# Nanobody against MspJ: design notes

The target is the massive surface protein MspJ from Metamycoplasma arthritidis.

Target sequence (possibly one domain of the protein): MTLLRNYKMPLTRAKKHWKKVKKKEQKIIEANNALIKKVNELVAKITKDVNDANRLSTQSEDSLINSTKVALEEDIKQAEKLAKQAEDATLLAEVNKVNDAKNKGEEALKKINEIIVQKQAIELAKLELQKSLSELNKATKNANLADDESTLPTAIASLTSVIANSNTTLAKYEDLKENEVIKPHYDALKNYLAKEAKNALEQAKNRQEVKSKPKPKLIKI

Starting nanobody: QVQLVETGGGLVQPGGSLRLSCAASGFTFGYYGMGWARQVPGKGLEWVSYIGILNTAKYQDSVKGRFTISRDNAKSTVYLQMNSLKPEDTAVYYCATVEGIIDGNPIFTSWGQGTQVTVSS

Backbone model:
């Protein structure tokens, strides 16, 4: 009787076991299909966000650069999560799809971080060029107004120094001179230096020379 | 406090390739142009290549088409890919920061210690 208990499998128990197995298989199929859909949706979102990132430049608004960066960072985090889920479900095609998209997202994120650094450097260059022109303008006006021995030496020395600093600034940013943001500021400084500042210095030096000429000595009997 | 450390030099046969790297620290890397110069035995120091903050690259005529300069601001590193190497490329190669550009020539200010490149059969 004990051995016969081990051999006995009623048809109703076998049918219940088969029904439980089929129900479990159906739940697995449904979960896998849902995961495949999520992977496809994320890949599409990453593709869109990468395309958006590829349209960014140093002329893009900061808010657009930041929102694109945040979106890609979130995309990459979700890609890691879905890759693990797809791997656990042995959905190897989906693992490959999401990892390929993740890699493209990481490359786009690197490009965004480079744009951020470049944009900061462009703004600094613009501010330095603007400051240099402002200082040059002030020194130039002071030199044009100076007309006596108490003001001419100081105005000439100051303008000479500021001209030297302006030339140093132009040399510093020469490689940016054709950048669309920089060009107006670079050209403005260069042109003012070559015309207004140069003329003011020459004229102030001439006024100083004229005022410093010694009178001819008269020798009389 | 500015530190530039070159790596990647060595011995290579004519026609071969080397990639030099320069790791930078002590300054805001992305705000400065970077470049390479070389000291050829028995000759003075000559600039080889430089790259601006927007990645515009310039090359001395003798290396155009063979050398490629690049930079990675995230790693604070500048690179020189040297292809089709010739015996006349034998030199100590220095990484440097660009102070400015005058008449198409870079003025370098902060220098690394150099790395030897030897092209010999």
């Amino acid at each position: 009787m004990t051995l016969l208990r081990n051999y006995k499998m009623p048809l109703t128990r076998a049918k219940k076991h088969w029904k439980k197995v089929k129900k479990k298989e159906q739940k697995i199929i449904e979960a896998n299909n849902a995961l495949i859909k999520k992977v496809n949706e994320l890949v599409a979102k990453i593709t869109k966000d990468v395309n958006d990132a590829n349209r960014l430049s140093t002329q893009s608004e900061d808010s657009l650069i930041n929102s694109t960066k945040v979106a890609l960072e979130e995309d990459i985090k979700q890609a890691e999560k879905l890759a693990k889920q797809a791997e656990d479900a042995t959905l190897l095609a989906e693992v490959n799809k999401v990892n390929d998209a993740k890699n493209k997202g990481e490359e786009a994120l690197k490009k965004i971080n480079e744009i951020i650094v470049q944009k900061q450097a462009i703004e600094l260059a613009k501010l330095e060029l603007q400051k240099s022109l402002s200082e040059l303008n002030k020194a130039t006006k002071n030199a044009n107004l100076a007309d006596d021995e108490s003001t001419l030496p100081t105005a000439i020395a100051s303008l000479t120094s500021v001209i030297a600093n302006s030339n140093t600034t132009l040399a510093k940013y020469e490689d940016l001179k054709e950048n669309e943001v920089i060009k107006p500021h670079y050209d403005a400084l260069k042109n003012y230096l070559a015309k207004e500042a140069k003329n003011a210095l020459e004229q102030a030096k001439n006024r100083q020379e004229v005022k410093s000429k010694p009178k001819p000595k008269l020798i009389k009997i | 406090q500015v530190q530039l450390v070159e790596t990647g030099g060595g011995l290579v046969q004519p026609g071969g390739s080397l990639r030099l790297s320069c790791a930078a620290s002590g300054f805001t890397f992305g705000y400065y142009g970077m470049g390479w110069a070389r000291q050829v035995p028995g000759k003075g120091l000559e600039w080889v290549s430089y790259i601006g903050i927007l990645n515009t690259a310039k090359y001395q005529d003798s290396v155009k088409g063979r050398f490629t300069i690049s930079r990675d601001n995230a790693k604070s590193t500048v690179y020189l890919q040297m292809n089709s190497l010739k015996p006349e490329d034998t030199a100590v190669y220095y990484c440097a920061t660009v102070e400015g550009i005058i008449d198409g020539n870079p003025i370098f200010t902060s220098w690394g210690q150099g790395t030897q490149v030897t092209v010999s059969s």

Every structure here is a computed model, and each verdict on binding is read from those models, not from a measurement.

## Round 1: isoleucine 101 to valine

Judged against the running best, here the starting nanobody, isoleucine 101 to valine is predicted to confer greatly diminished binding to the target. Residues are counted straight along the chain, so this one falls in CDR3. In the parent, the binder's Ile101 shares a backbone-to-backbone hydrogen bond with the target's Ala171, and its side chain rests against the target's Glu174. With Val101 the model finds no placement it can trust, so there are no new contacts to compare. Valine is just as greasy but one carbon smaller, which suggests that side-chain size matters here. The parent is unchanged.

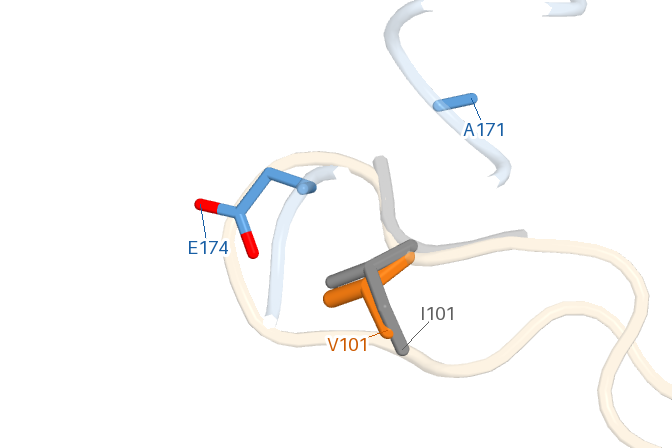
Close-up of isoleucine 101 to valine, with the old side chain in gray, the new one in orange and the target's Ala171 and Glu174 in blue. In every panel, a dashed line is a polar contact in that particular model; some don't hold up in repeat predictions, and the text doesn't count them.

## Round 2: isoleucine 53 to arginine

Outcome of isoleucine 53 to arginine: the substitution is predicted to stabilize the complex with the target. In CDR2, the parent's Ile53 lies against the target's Ala121 and Leu176. Arg53 keeps Leu176, gives up Ala121 and adds Tyr173. Its side chain also hydrogen-bonds to the backbone of Lys172 and forms a salt bridge with Asp175, while its own backbone hydrogen-bonds to Asp175 as well. Ile101 now touches Asp175 too. The likely reason is charge: arginine is positive and can pair with the target's acidic Asp175, which isoleucine cannot. Arg53 is carried forward into the new parent.

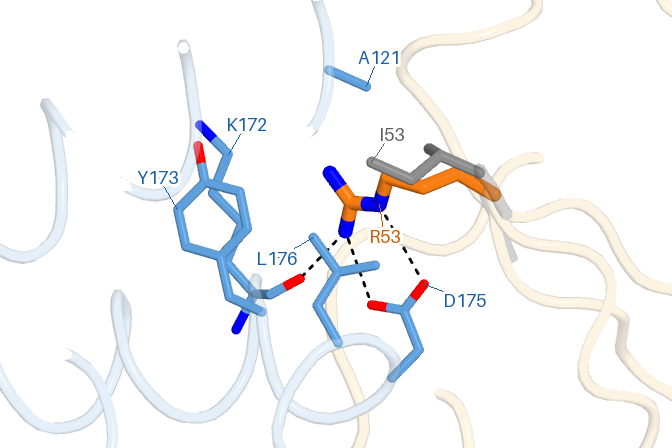
Close-up of isoleucine 53 to arginine, with the target's Ala121, Lys172, Tyr173, Asp175 and Leu176.

## Round 3: glycine 30 to lysine, tyrosine 31 to phenylalanine, glycine 100 to alanine

What the variant combining glycine 30 to lysine, tyrosine 31 to phenylalanine and glycine 100 to alanine does to predicted binding, relative to the running best, is reduce it by a wide margin. In the parent's CDR1, Gly30 only grazes the target's Val117 and Ala121, while Tyr31 hydrogen-bonds to Gln120 and lies on Gln120 and Ala121. In CDR3, Gly100 makes slight contact with Ala171 and Lys172. The variant has no reliable modelled placement, so its contacts cannot be read. Three substitutions arrive together, and this round cannot say which one does the harm. None is kept.

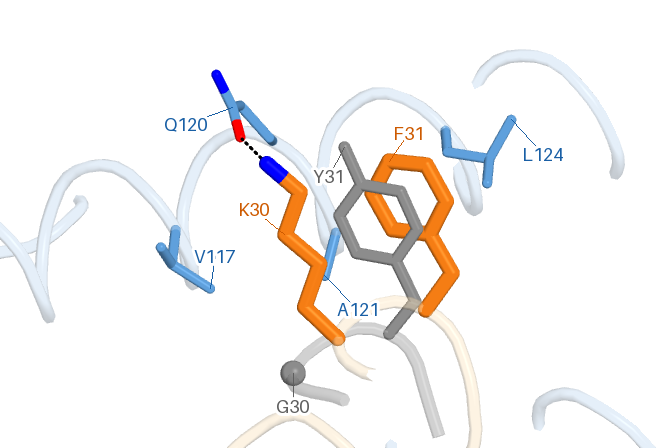
Close-up of tyrosine 31 to phenylalanine and glycine 30 to lysine, with the target's Val117, Gln120, Ala121 and Leu124.

## Round 4: tyrosine 32 to histidine, isoleucine 102 to arginine, isoleucine 107 to threonine

Honestly, the mutant carrying tyrosine 32 to histidine, isoleucine 102 to arginine and isoleucine 107 to threonine looks like an improvement in the predictions. The contacts give little clue why. Position 32 in CDR1 and position 107 in CDR3 have no steady contact with the target before or after. Position 102, also in CDR3, leans on the target's Ala171 both as isoleucine and as arginine. The gain belongs to the set, and no single member can claim it. All three substitutions join Arg53 in the new parent.

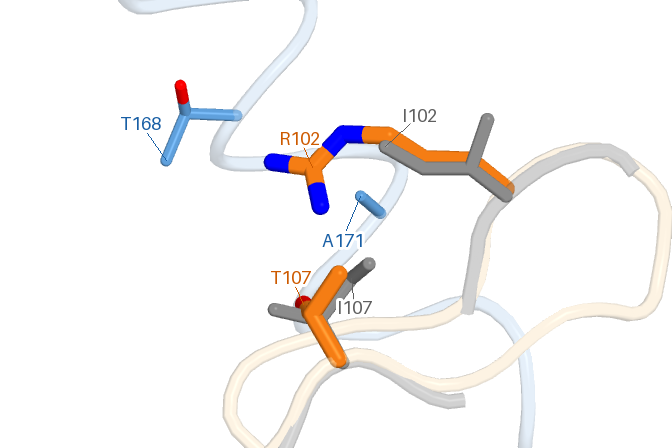
Close-up of isoleucine 102 to arginine and isoleucine 107 to threonine, with the target's Thr168 and Ala171.

## Round 5: glycine 33 to alanine

Judged against the running best, glycine 33 to alanine is predicted to confer improved binding to the target. The parent's Gly33, in CDR1, has no steady contact with the target; Ala33 just reaches Asp175. That is a small change on paper, and it does not fully account for the gain. One possibility is that alanine, being less flexible than glycine, helps hold the loop in shape. Ala33 is carried forward, so the parent now has five substitutions relative to the starting nanobody.

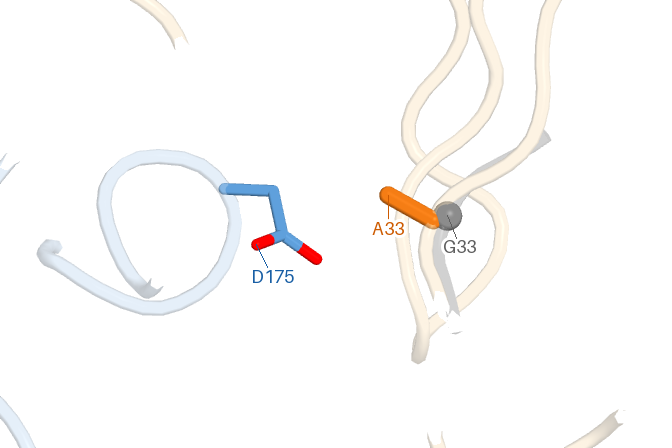
Close-up of glycine 33 to alanine, with the target's Asp175.

## Round 6: isoleucine 101 to lysine

Outcome of isoleucine 101 to lysine: the substitution is predicted to strongly destabilize the complex with the target. Lys101 does form a salt bridge with the target's Glu174, a sensible match of opposite charges. In exchange, the backbone hydrogen bond with Ala171 disappears, along with Ile101's packing against Glu174. Neighbors shift as well: Arg53 trades Leu176 for Ala121, and Arg102 comes off Ala171. It seems that one new charge pair does not make up for losing isoleucine's greasy side chain and the contacts around it. The parent stays as it is.

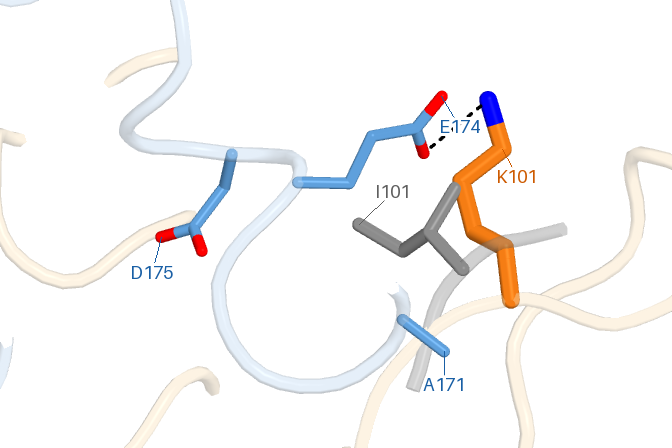
Close-up of isoleucine 101 to lysine, with the target's Ala171, Glu174 and Asp175.

## Round 7: arginine 53 to isoleucine

What the arginine 53 to isoleucine variant does to predicted binding, relative to the running best, is reduce it. This restores the starting residue within the improved parent. Ile53 keeps the backbone hydrogen bond to the target's Asp175 but loses the salt bridge with that residue, the side chain's hydrogen bond to the backbone of Lys172, and the packing on Tyr173 and Leu176. An uncharged side chain cannot pair with Asp175, which probably explains at least part of the drop. Arg53 remains in the parent.

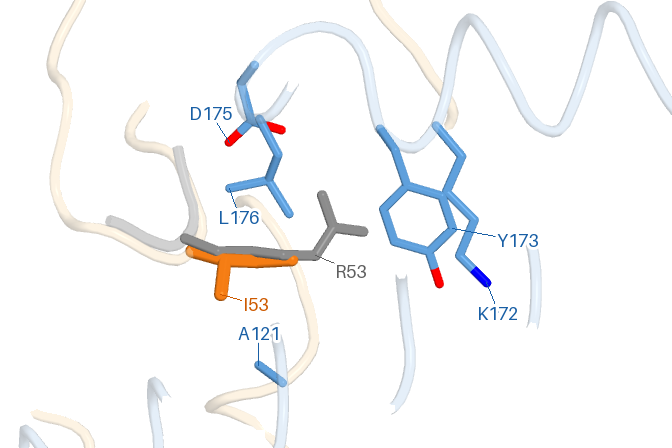
Close-up of arginine 53 to isoleucine, with the target's Ala121, Lys172, Tyr173, Asp175 and Leu176.

## Round 8: arginine 53 to isoleucine, arginine 102 to isoleucine, threonine 109 to aspartate

Honestly, the mutant combining arginine 53 to isoleucine, arginine 102 to isoleucine and threonine 109 to aspartate looks like a large step backward in the predictions. Ile53 again lacks the salt bridge to the target's Asp175, though this time it holds on to Leu176 as well as the backbone hydrogen bond. Ile102 makes only faint contact with Ala171, where Arg102 sits firmly. Position 109, in CDR3, touches nothing steadily in either form, while Ile101 picks up Asp175. The loss of Arg53 is harmful by itself in round 7, but how the rest of the damage divides between the other two is unknown. The parent is unchanged.

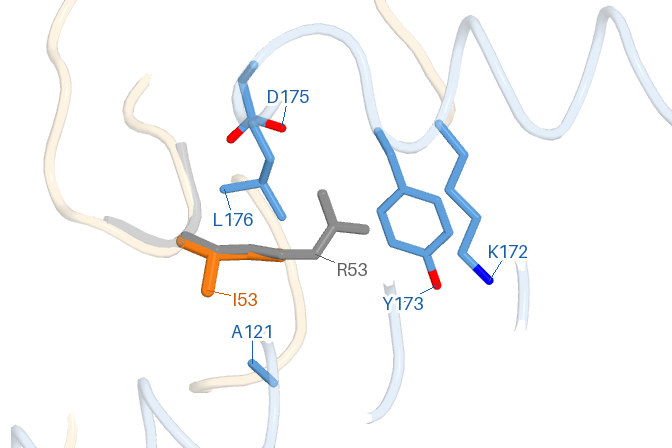
Close-up of arginine 53 to isoleucine in this combination, with the target's Ala121, Lys172, Tyr173, Asp175 and Leu176.

## Round 9: tyrosine 31 to phenylalanine

Judged against the running best, tyrosine 31 to phenylalanine is predicted to confer essentially no change in binding to the target. Phe31 loses the hydrogen bond that Tyr31 makes to the target's Gln120, but still lies on Gln120, Ala121 and Leu124. The aromatic ring, which both residues share, therefore seems to matter more than the hydroxyl. The result also makes this substitution an unlikely sole cause of the loss in round 3, although the parent has changed since then. Tyr31 stays.

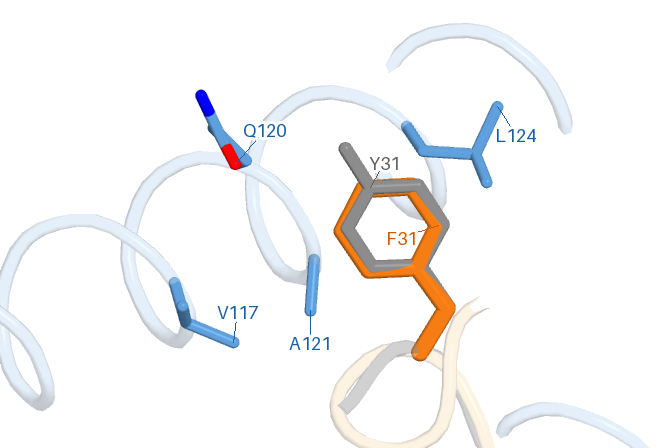
Close-up of tyrosine 31 to phenylalanine, with the target's Val117, Gln120, Ala121 and Leu124.

## Round 10: glycine 30 to phenylalanine

Outcome of glycine 30 to phenylalanine: the substitution is predicted to leave the complex with the target about as stable as before. Gly30 merely brushes the target's Val117 and Ala121, whereas Phe30 settles against Val117 and Gln120. The added contact brings no visible benefit, and the contacts do not say what offsets it. The parent keeps Gly30.

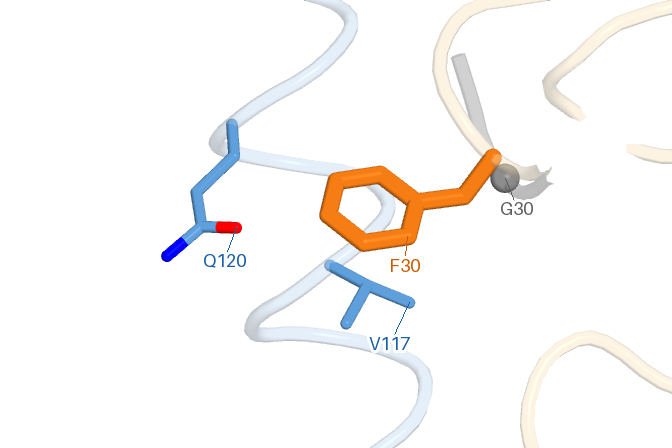
Close-up of glycine 30 to phenylalanine, with the target's Val117 and Gln120.

## Round 11: isoleucine 101 to histidine

What the isoleucine 101 to histidine variant does to predicted binding, relative to the running best, is reduce it severely. His101 retains the backbone hydrogen bond with the target's Ala171 but no longer packs on Glu174. Around it, Arg53 loses its backbone hydrogen bond to Asp175 and its hold on Leu176, gaining Ala121 instead, and Arg102 leaves Ala171. Since the backbone bond survives, it is evidently not enough alone; the more polar histidine appears to be a poor stand-in for isoleucine's greasy side chain. Ile101 stays in the parent.

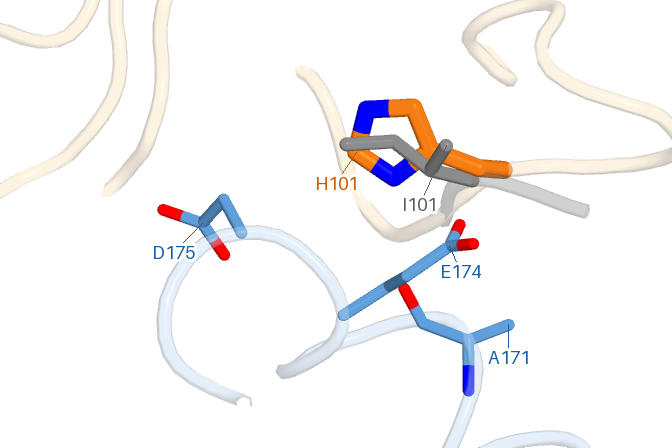
Close-up of isoleucine 101 to histidine, with the target's Ala171, Glu174 and Asp175.

## Round 12: arginine 53 to glycine

Honestly, the arginine 53 to glycine mutant looks like a big step backward in the predictions. The parent's Arg53 has its salt bridge with the target's Asp175, its hydrogen bonds to Asp175 and the backbone of Lys172, and its packing on Tyr173 and Leu176. For Gly53 the model offers no dependable placement. Glycine has no side chain to replace any of arginine's side-chain contacts, which probably accounts for much of the loss. The parent is unchanged.

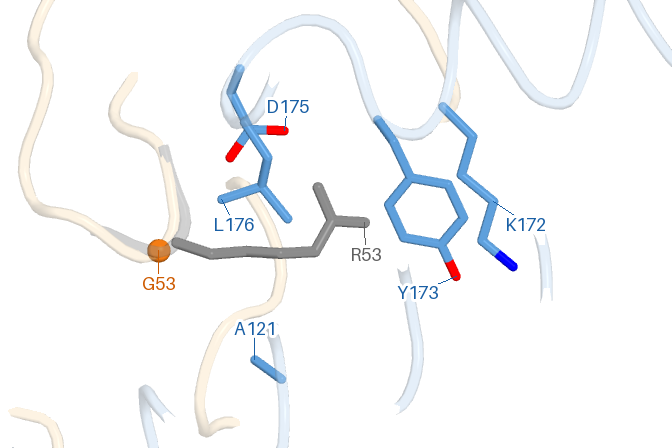
Close-up of arginine 53 to glycine, with the variant laid onto the earlier design's pose and the target's Ala121, Lys172, Tyr173, Asp175 and Leu176.

## Round 13: glutamate 99 to aspartate

Judged against the running best, glutamate 99 to aspartate is predicted to confer no real change in binding to the target. In CDR3, Glu99 lightly touches the target's Thr168 and Lys172; Asp99 keeps only the light touch on Lys172. Aspartate has the same charge on a shorter side chain, so the lost reach seems to cost little. Glu99 stays.

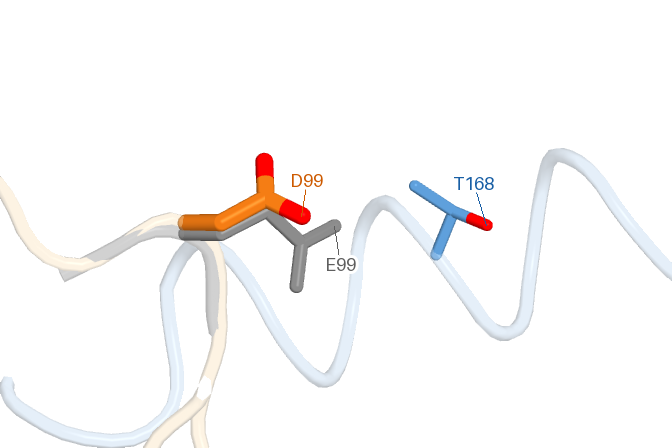
Close-up of glutamate 99 to aspartate, with the target's Thr168.

## Round 14: glutamate 99 to serine

Outcome of glutamate 99 to serine: the substitution is predicted to leave the complex with the target more or less unchanged. Ser99, like Asp99, gives up Thr168 and keeps a faint contact with Lys172. Serine has no charge at all, so a negative charge near the target's Lys172 does not appear to be earning much at this position. The parent keeps Glu99.

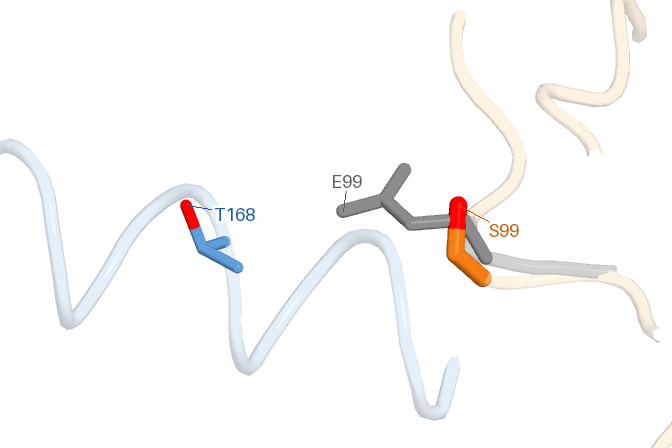
Close-up of glutamate 99 to serine, with the target's Thr168.

## Round 15: arginine 102 to tyrosine

What the arginine 102 to tyrosine variant does to predicted binding, relative to the running best, is essentially nothing. Tyr102 rests on the target's Ala171 just as Arg102 does. Arginine's charge therefore seems dispensable here, with a large side chain of either kind able to cover the small alanine. Arg102 stays.

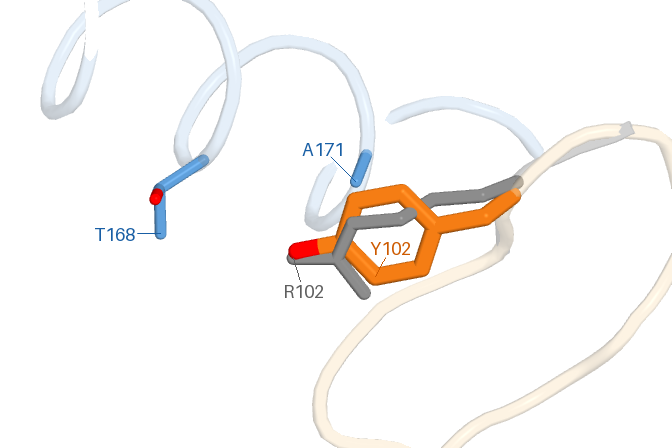
Close-up of arginine 102 to tyrosine, with the target's Thr168 and Ala171.

## The final design

The best design is the parent standing since round 5: the starting nanobody with isoleucine 53 to arginine, tyrosine 32 to histidine, isoleucine 102 to arginine, isoleucine 107 to threonine and glycine 33 to alanine. It is predicted to bind far better than the starting nanobody, and its modelled interface is a confident one.

Final nanobody: QVQLVETGGGLVQPGGSLRLSCAASGFTFGYHAMGWARQVPGKGLEWVSYIGRLNTAKYQDSVKGRFTISRDNAKSTVYLQMNSLKPEDTAVYYCATVEGIRDGNPTFTSWGQGTQVTVSS

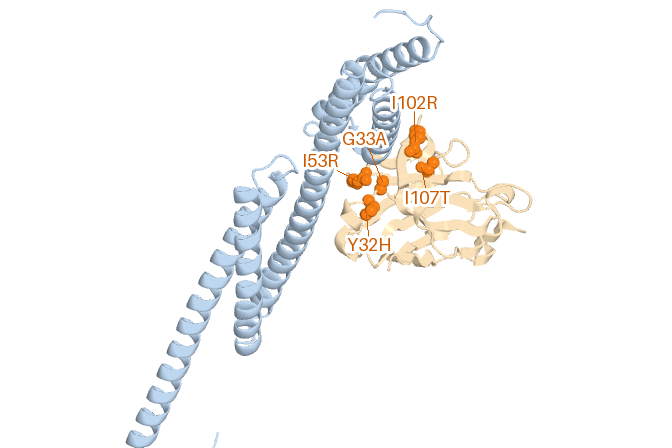
The whole final complex, with the target in pale blue, the binder in pale orange and the side chains that differ from the start as orange spheres.

## What this target wants from a binder

The predictions favor a binder that covers the target's helical surface from Glu114 to Leu124 and from Thr168 to Leu176, with two positions most sensitive to change. Position 53 favors arginine, whose positive charge suits Asp175 and whose length also reaches Lys172 and Tyr173; isoleucine is weaker there, and glycine far worse. Position 101 favors isoleucine. Valine, lysine and histidine are all predicted to be much worse, so neither greasiness alone, a charge pair with Glu174, nor the backbone bond to Ala171 is sufficient.

Position 31 favors an aromatic ring over Gln120, Ala121 and Leu124, with or without the hydroxyl. Position 102 accepts arginine or tyrosine against Ala171; isoleucine appears only in the weaker starting background or in combinations, so its own cost is unsettled. Leu54 packs on Gln118, Ile122, Leu176 and Asn179 in the final model, but it is never varied, so its importance is untested.

Positions 30 and 99 look tolerant of the single substitutions tried, and extra contact at 30 earns nothing. Alanine at 33 is favored over glycine, for reasons the contacts only hint at. The benefit of histidine 32, arginine 102 and threonine 107 is known only for the three together. The clearest things to avoid are trimming or polarizing position 101 and removing the positive charge at 53.